Antibody Fv design against a Deinococcus excisionase-family protein

This site asks an antibody to satisfy polar amides, exposed backbone and neighbouring opposite charges while covering small nonpolar patches of alanine, leucine and proline. Burying those patches is generally favorable, but polar groups that lose their water need new partners. The target is a putative DNA binding domain protein of the excisionase family from Deinococcus. All structures and binding effects here are computed predictions, not measurements.

Target sequence: MTNHMTPLDTKDLTPMTDRTTLVPQVYTPKEAETLLRLSKNTVNALLNSGQLRAVRYGRKWLIPHAAIAEFLQAETQ

Starting Fv: VH: QVQLQQSGTELMRPGASVKISCKAFGYTDDELAINWMKQRPGQGLDWIGYIIPSLGLATNNRKFKGKATLTVDRSSSTAYMELSSLTSEDSAVYYCARAEPGERYFAYWGQGTLVTVSA VL: DIVLTQSPTYLAVSLGQRATISCRASESVNFYGIEAMHWYQQKPGQPPKLLIYRASNLASGIPARFSGSGSRTDFTLTINPVETDDVATYYCQQDYSTPYTFGSGTKLEIK

Numbering is sequential along each chain, not by an antibody scheme. Antibody residues are marked heavy-chain or light-chain, and the parent is the best design at that point. At the start, the heavy-chain loops meet the target between T42 and R53, while the light-chain loops reach target R53 and the helix carrying A66, A67 and E70.

1. Heavy-chain L55I, G102A and R104Q together sharply reduce predicted binding. In the parent, the leucine rests on target T42, A45 and L46, the glycine forms a backbone-to-backbone hydrogen bond with target N48, and the arginine bonds to the backbone of target G50. The candidate has no reliable pose, so the loss cannot be traced to one swap.

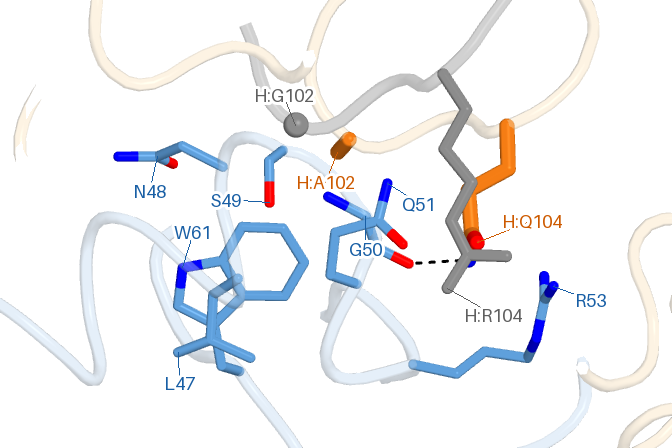
Heavy-chain R104Q and G102A near target N48, G50 and R53, with old side chains gray, new ones orange and target residues blue. Here and below, any dashes link polar atoms that lie close in one sampled model; a bond that most other predictions lack is treated as absent in the text.

2. With heavy-chain R104Y and light-chain F31K and Y100T, predicted binding is greatly reduced. The parent's phenylalanine lies against target R53, A66, A67 and E70, while the light-chain tyrosine only grazes target Q51. Trading a ring for a positive charge beside target R53 may be costly, but no dependable complex is available to check this.

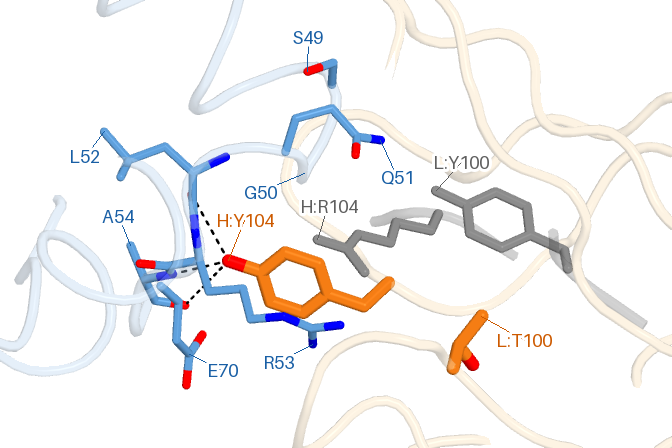
Heavy-chain R104Y and light-chain Y100T with target G50, Q51 and R53.

3. Heavy-chain A33V reduces predicted binding. Alanine just reaches target S49, whereas valine presses against S49 and Q51, and the pose shifts. Heavy-chain E31 loses its hydrogen bond to target N48 and its packing on A45, and heavy-chain L32 leaves target N48. New bonds from heavy-chain D30 and A58 to target N48 and Q77, respectively, apparently do not compensate. The branched side chain seems too large for the original fit.

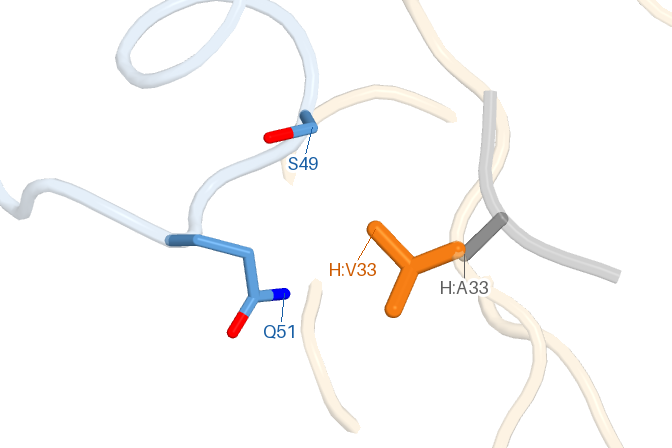
Heavy-chain A33V beside target S49 and Q51.

4. Combining heavy-chain I52R and R104S with light-chain Y100P strongly reduces predicted binding. The swaps replace an isoleucine seated on target S49 with a long charged group, shorten the side chain covering target G50 and R53, and put proline into a loop near target Q51. Any could contribute, and the new pose is uncertain.

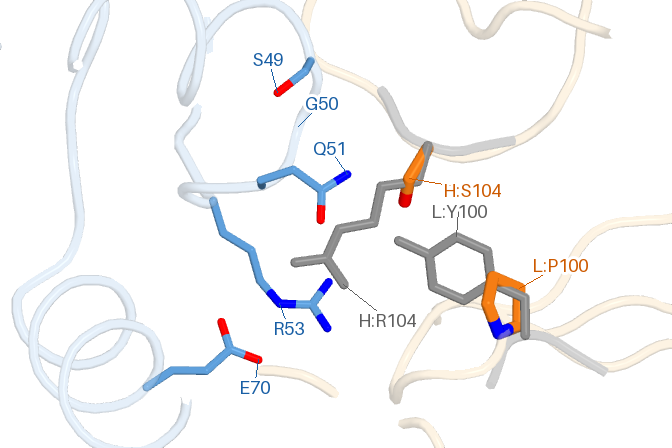
Heavy-chain R104S and light-chain Y100P laid onto the parent's pose near target G50, Q51 and R53.

5. For heavy-chain I52K, L55T and R104Y, predicted binding is again greatly reduced. No clear pose emerges. Lysine and threonine make the CDR-H2 surface facing target A45, L46 and S49 more polar, which plausibly weakens its packing, although losing the arginine could matter as much.

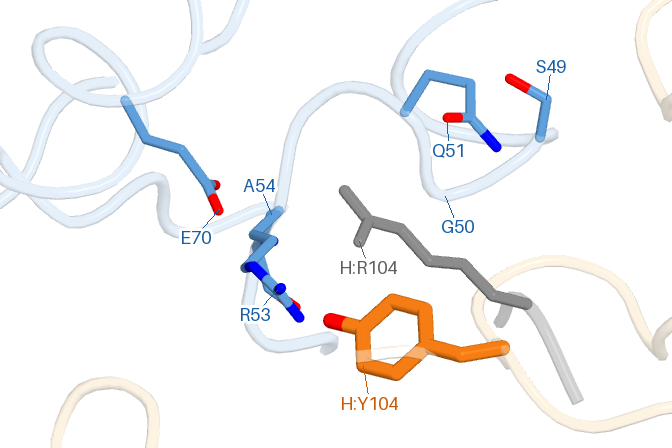
Heavy-chain R104Y laid onto the parent's pose beside target G50, R53 and E70.

6. Light-chain Y96L leaves predicted binding essentially unchanged. Both residues hydrogen-bond to target R53 through their own backbone, which may explain why the ring is dispensable. Heavy-chain R104 gains a bond to the backbone of target Q51, and light-chain D95 a salt bridge to target R53, without net benefit. The swap is not kept.

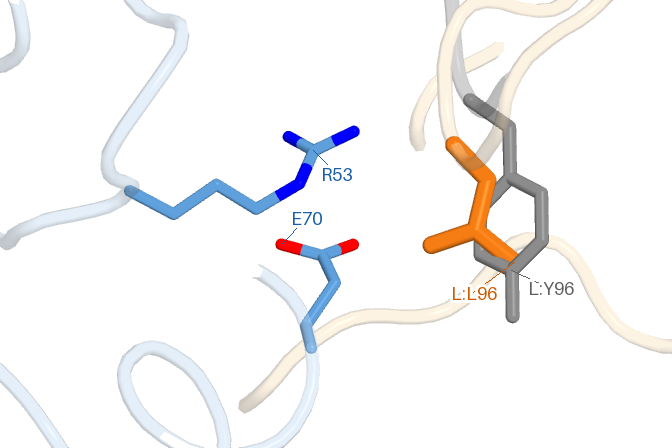
Light-chain Y96L with target R53 and E70.

7. The light-chain swap F31Y reduces predicted binding. Tyrosine keeps the contact with target R53 but gives up those that phenylalanine makes with target A66, A67 and E70. The added hydroxyl may be poorly accommodated against the alanine methyl groups of this helix.

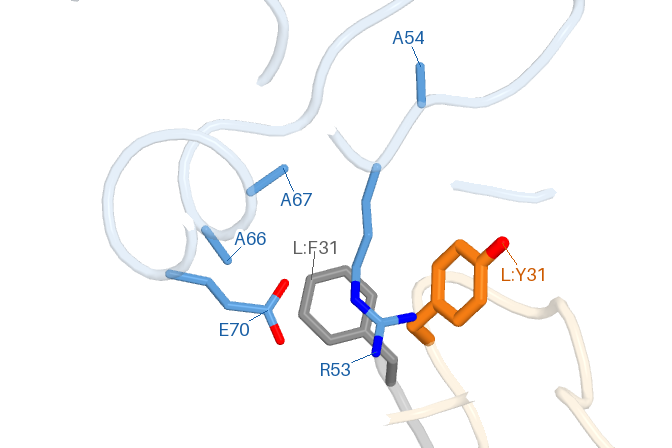
Light-chain F31Y with target R53, A66, A67 and E70.

8. Heavy-chain E31N improves predicted binding. Glutamate lies against target N44 and A45 and hydrogen-bonds to N48. Asparagine keeps the target A45 contact and instead forms a backbone-to-backbone bond with target S49. A shorter, neutral side chain may let CDR-H1 settle against the end of the helix without burying a charge. This candidate replaces the starting design as the parent.

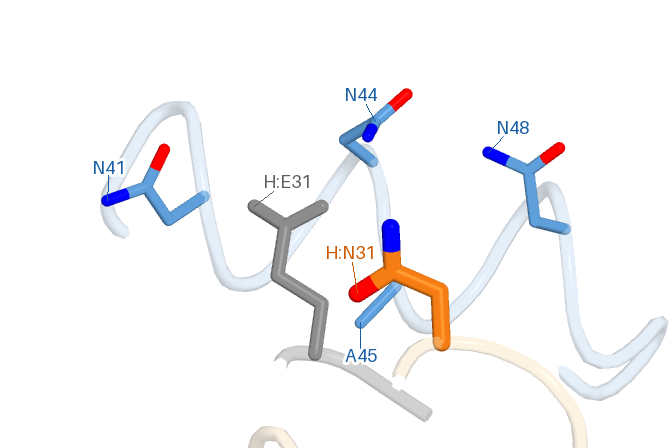
Heavy-chain E31N beside target N44, A45 and N48.

9. With heavy-chain R104E and light-chain F31W and Y100N, predicted binding is sharply reduced. In the current parent, the arginine also forms a salt bridge with target E70, and the tyrosine hydrogen-bonds to target Q51. Charge reversal could turn that salt bridge into repulsion, but the swaps are not separated and the candidate has no trustworthy pose.

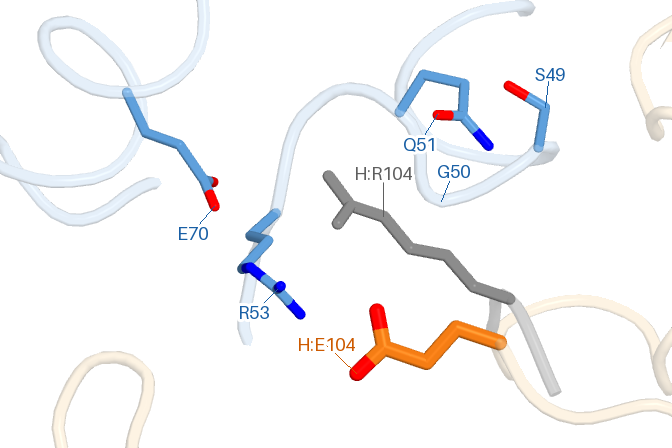
Heavy-chain R104E laid onto the parent's pose near target G50, R53 and E70.

10. Heavy-chain A33S and P101V with light-chain N30D leave predicted binding about unchanged. Valine fits against target N48 and W61, where proline only brushes N48. Serine, like the alanine before it, makes little contact, and the light-chain position has no steady partner either way. The extra packing brings no evident gain in this combination, and the parent stays.

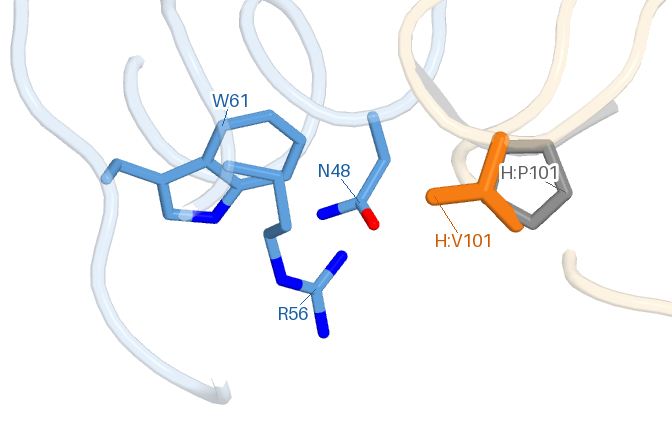
Heavy-chain P101V with target N48, R56 and W61.

11. Heavy-chain P101S with light-chain A36L and Y96R gives improved predicted binding. Serine hydrogen-bonds to target N48 and R56, which proline's side chain cannot do. Arginine retains the backbone bond to target R53 and adds a salt bridge to target E70, perhaps offsetting its closeness to the positive R53. Leucine, like alanine, only skims target R53, and light-chain Y32 gains contact with target P64. The new polar contacts are a plausible cause, though no swap is isolated. All three pass into the parent.

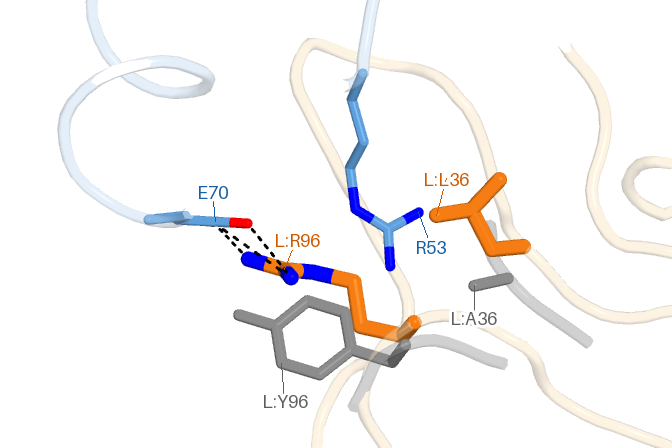
Light-chain Y96R and A36L with target R53 and E70.

12. Heavy-chain S101G, G102Y and E103V greatly reduce predicted binding. This CDR-H3 stretch loses the serine hydroxyl, gains a bulky ring where its backbone meets target N48, and loses a glutamate that lightly touches target N48, S49 and G50. Lost bonds and crowding are both possible, but the pose is too uncertain to tell.

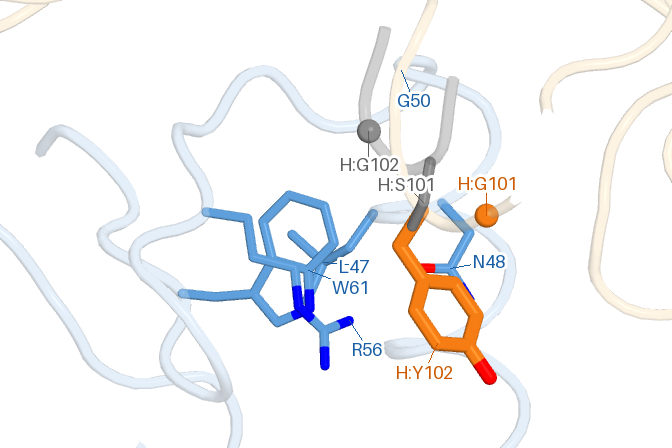
Heavy-chain G102Y and S101G near target N48, R56 and W61.

13. For heavy-chain G102E with light-chain Y32S and L36I, predicted binding is strongly reduced. Glutamate brings bulk and charge to the close backbone contact with target N48, while serine removes the ring covering target P64 and A66. The replaced leucine has only marginal contact. Both chains may lose their fit, though no reliable structure shows how.

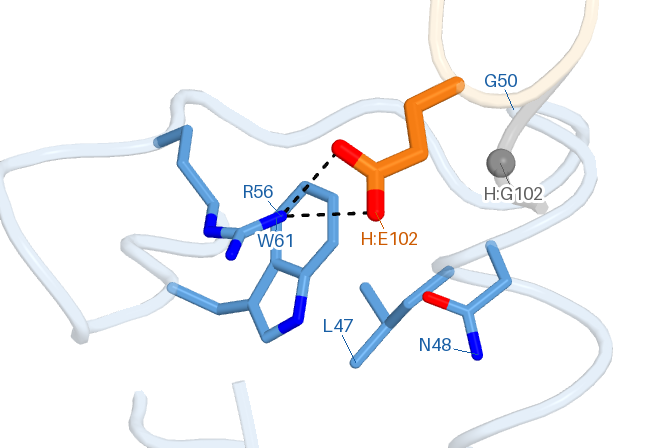
Heavy-chain G102E with target N48, G50, R56 and W61.

14. Heavy-chain L32T and G102K with light-chain R96F sharply reduce predicted binding. Lysine keeps the backbone bond to target N48, adds another hydrogen bond there and lies against target R56 and W61, but brings its positive charge close to R56. Heavy-chain S101 loses its bonds to target N48 and R56. Threonine gives up leucine's packing on target N48, and phenylalanine loses both the target E70 salt bridge and the R53 bond. These losses appear to outweigh the gains, which include new heavy-chain contacts with target Q77.

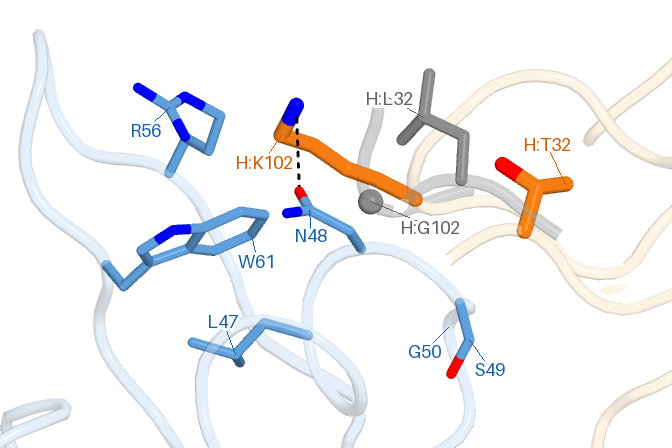
Heavy-chain G102K and L32T with target N48, S49, R56 and W61.

15. With heavy-chain Y50D and S101E and light-chain R96I, predicted binding is greatly reduced. Aspartate still hydrogen-bonds to target Q51 but lacks the ring's packing, and light-chain Y100 loses its bond to the same residue. Glutamate touches target N48 without reproducing serine's bonds, and isoleucine cannot form the salt bridge to target E70. Fresh contacts elsewhere with target Q51 and V55 seem insufficient to make up for this.

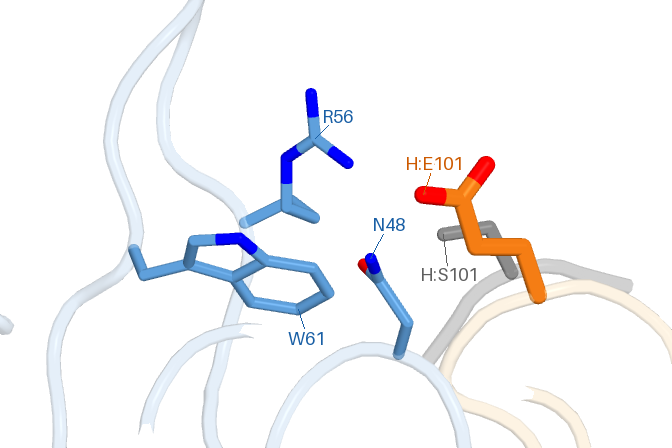
Heavy-chain S101E beside target N48, R56 and W61.

16. Heavy-chain S101G alone strongly reduces predicted binding. No dependable pose remains, but the single swap shows that this parent relies on the position. Glycine removes the hydroxyl facing target N48 and R56 and also loosens the loop. Since earlier designs hold a pose with proline or valine here, flexibility may matter alongside the lost hydrogen bonds.

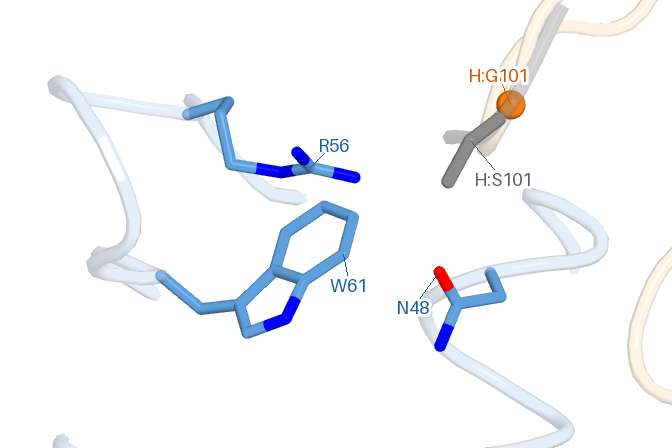
Heavy-chain S101G laid onto the parent's pose near target N48, R56 and W61.

17. Heavy-chain G56D and E103T with light-chain F31W improve predicted binding. The parent's phenylalanine now rests on target R53 and P64, and the larger tryptophan extends this coverage to target A54 and V55. Heavy-chain position 56 has no steady contact before or after, and position 103 remains peripheral. Broader packing is the most visible explanation, but it is not isolated, and the same tryptophan accompanies a large loss with other swaps in candidate 9. All three swaps are carried forward.

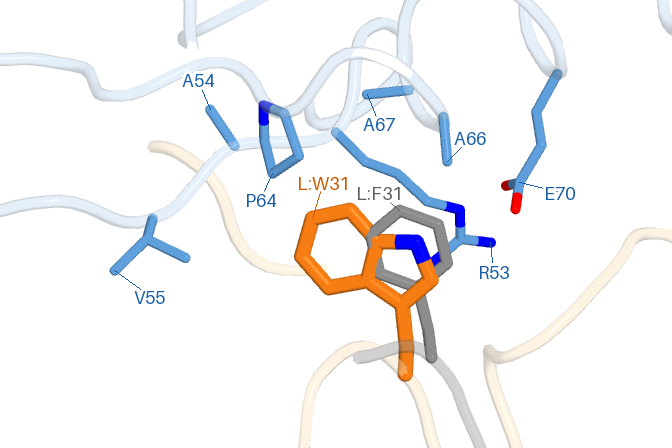
Light-chain F31W with target R53, A54, V55 and P64.

18. After heavy-chain Y50F, predicted binding is effectively unchanged. Phenylalanine stays against target Q51 but loses the hydrogen bond, suggesting that the hydroxyl contributes little overall. The parent keeps its tyrosine.

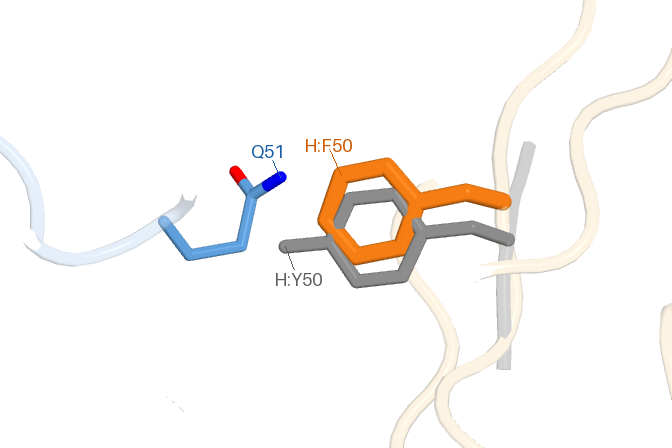
Heavy-chain Y50F beside target Q51.

The best design is candidate 17, carrying heavy-chain E31N, G56D, P101S and E103T and light-chain F31W, A36L and Y96R. Its predicted binding is greatly improved over the start, with moderate confidence in the modelled interface.

Final Fv: VH: QVQLQQSGTELMRPGASVKISCKAFGYTDDNLAINWMKQRPGQGLDWIGYIIPSLDLATNNRKFKGKATLTVDRSSSTAYMELSSLTSEDSAVYYCARAESGTRYFAYWGQGTLVTVSA VL: DIVLTQSPTYLAVSLGQRATISCRASESVNWYGIELMHWYQQKPGQPPKLLIYRASNLASGIPARFSGSGSRTDFTLTINPVETDDVATYYCQQDRSTPYTFGSGTKLEIK

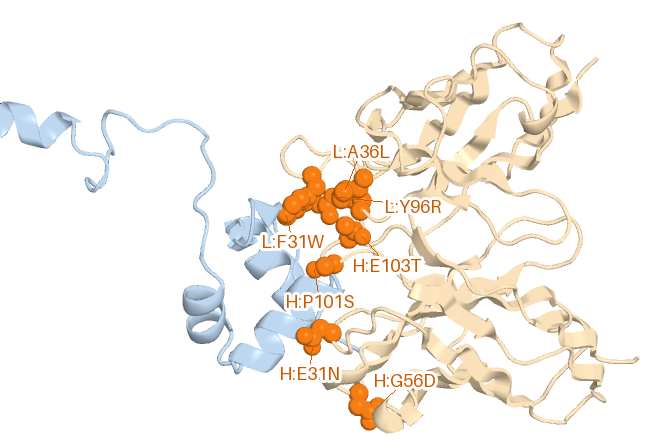
The whole final complex, with the target pale blue, the binder pale orange and side chains that differ from the start as orange spheres.

The predictions favor small or neutral residues that hydrogen-bond to target N48 and S49: heavy-chain N31 and G102 through the backbone, along with heavy-chain S101. Single swaps support the asparagine and serine. Around them, heavy-chain L32, I52 and L55 supply nonpolar packing, and either tyrosine or phenylalanine at heavy-chain 50 covers target Q51. Heavy-chain R104 bonds to the backbone of target G50. On the light-chain side, the favored combination has W31 and Y32 spreading aromatic surface over target R53 to V55, P64 and A66, and light-chain R96 pairing with target E70.

The predictions disfavor valine at heavy-chain 33, glycine at heavy-chain 101 and tyrosine at light-chain 31. Every candidate replacing heavy-chain I52, L55, G102 or R104 also fares much worse, though always with other swaps present, so keeping these is the cautious reading. Added contacts are not enough when they come at the expense of the polar pairings around target N48 and E70.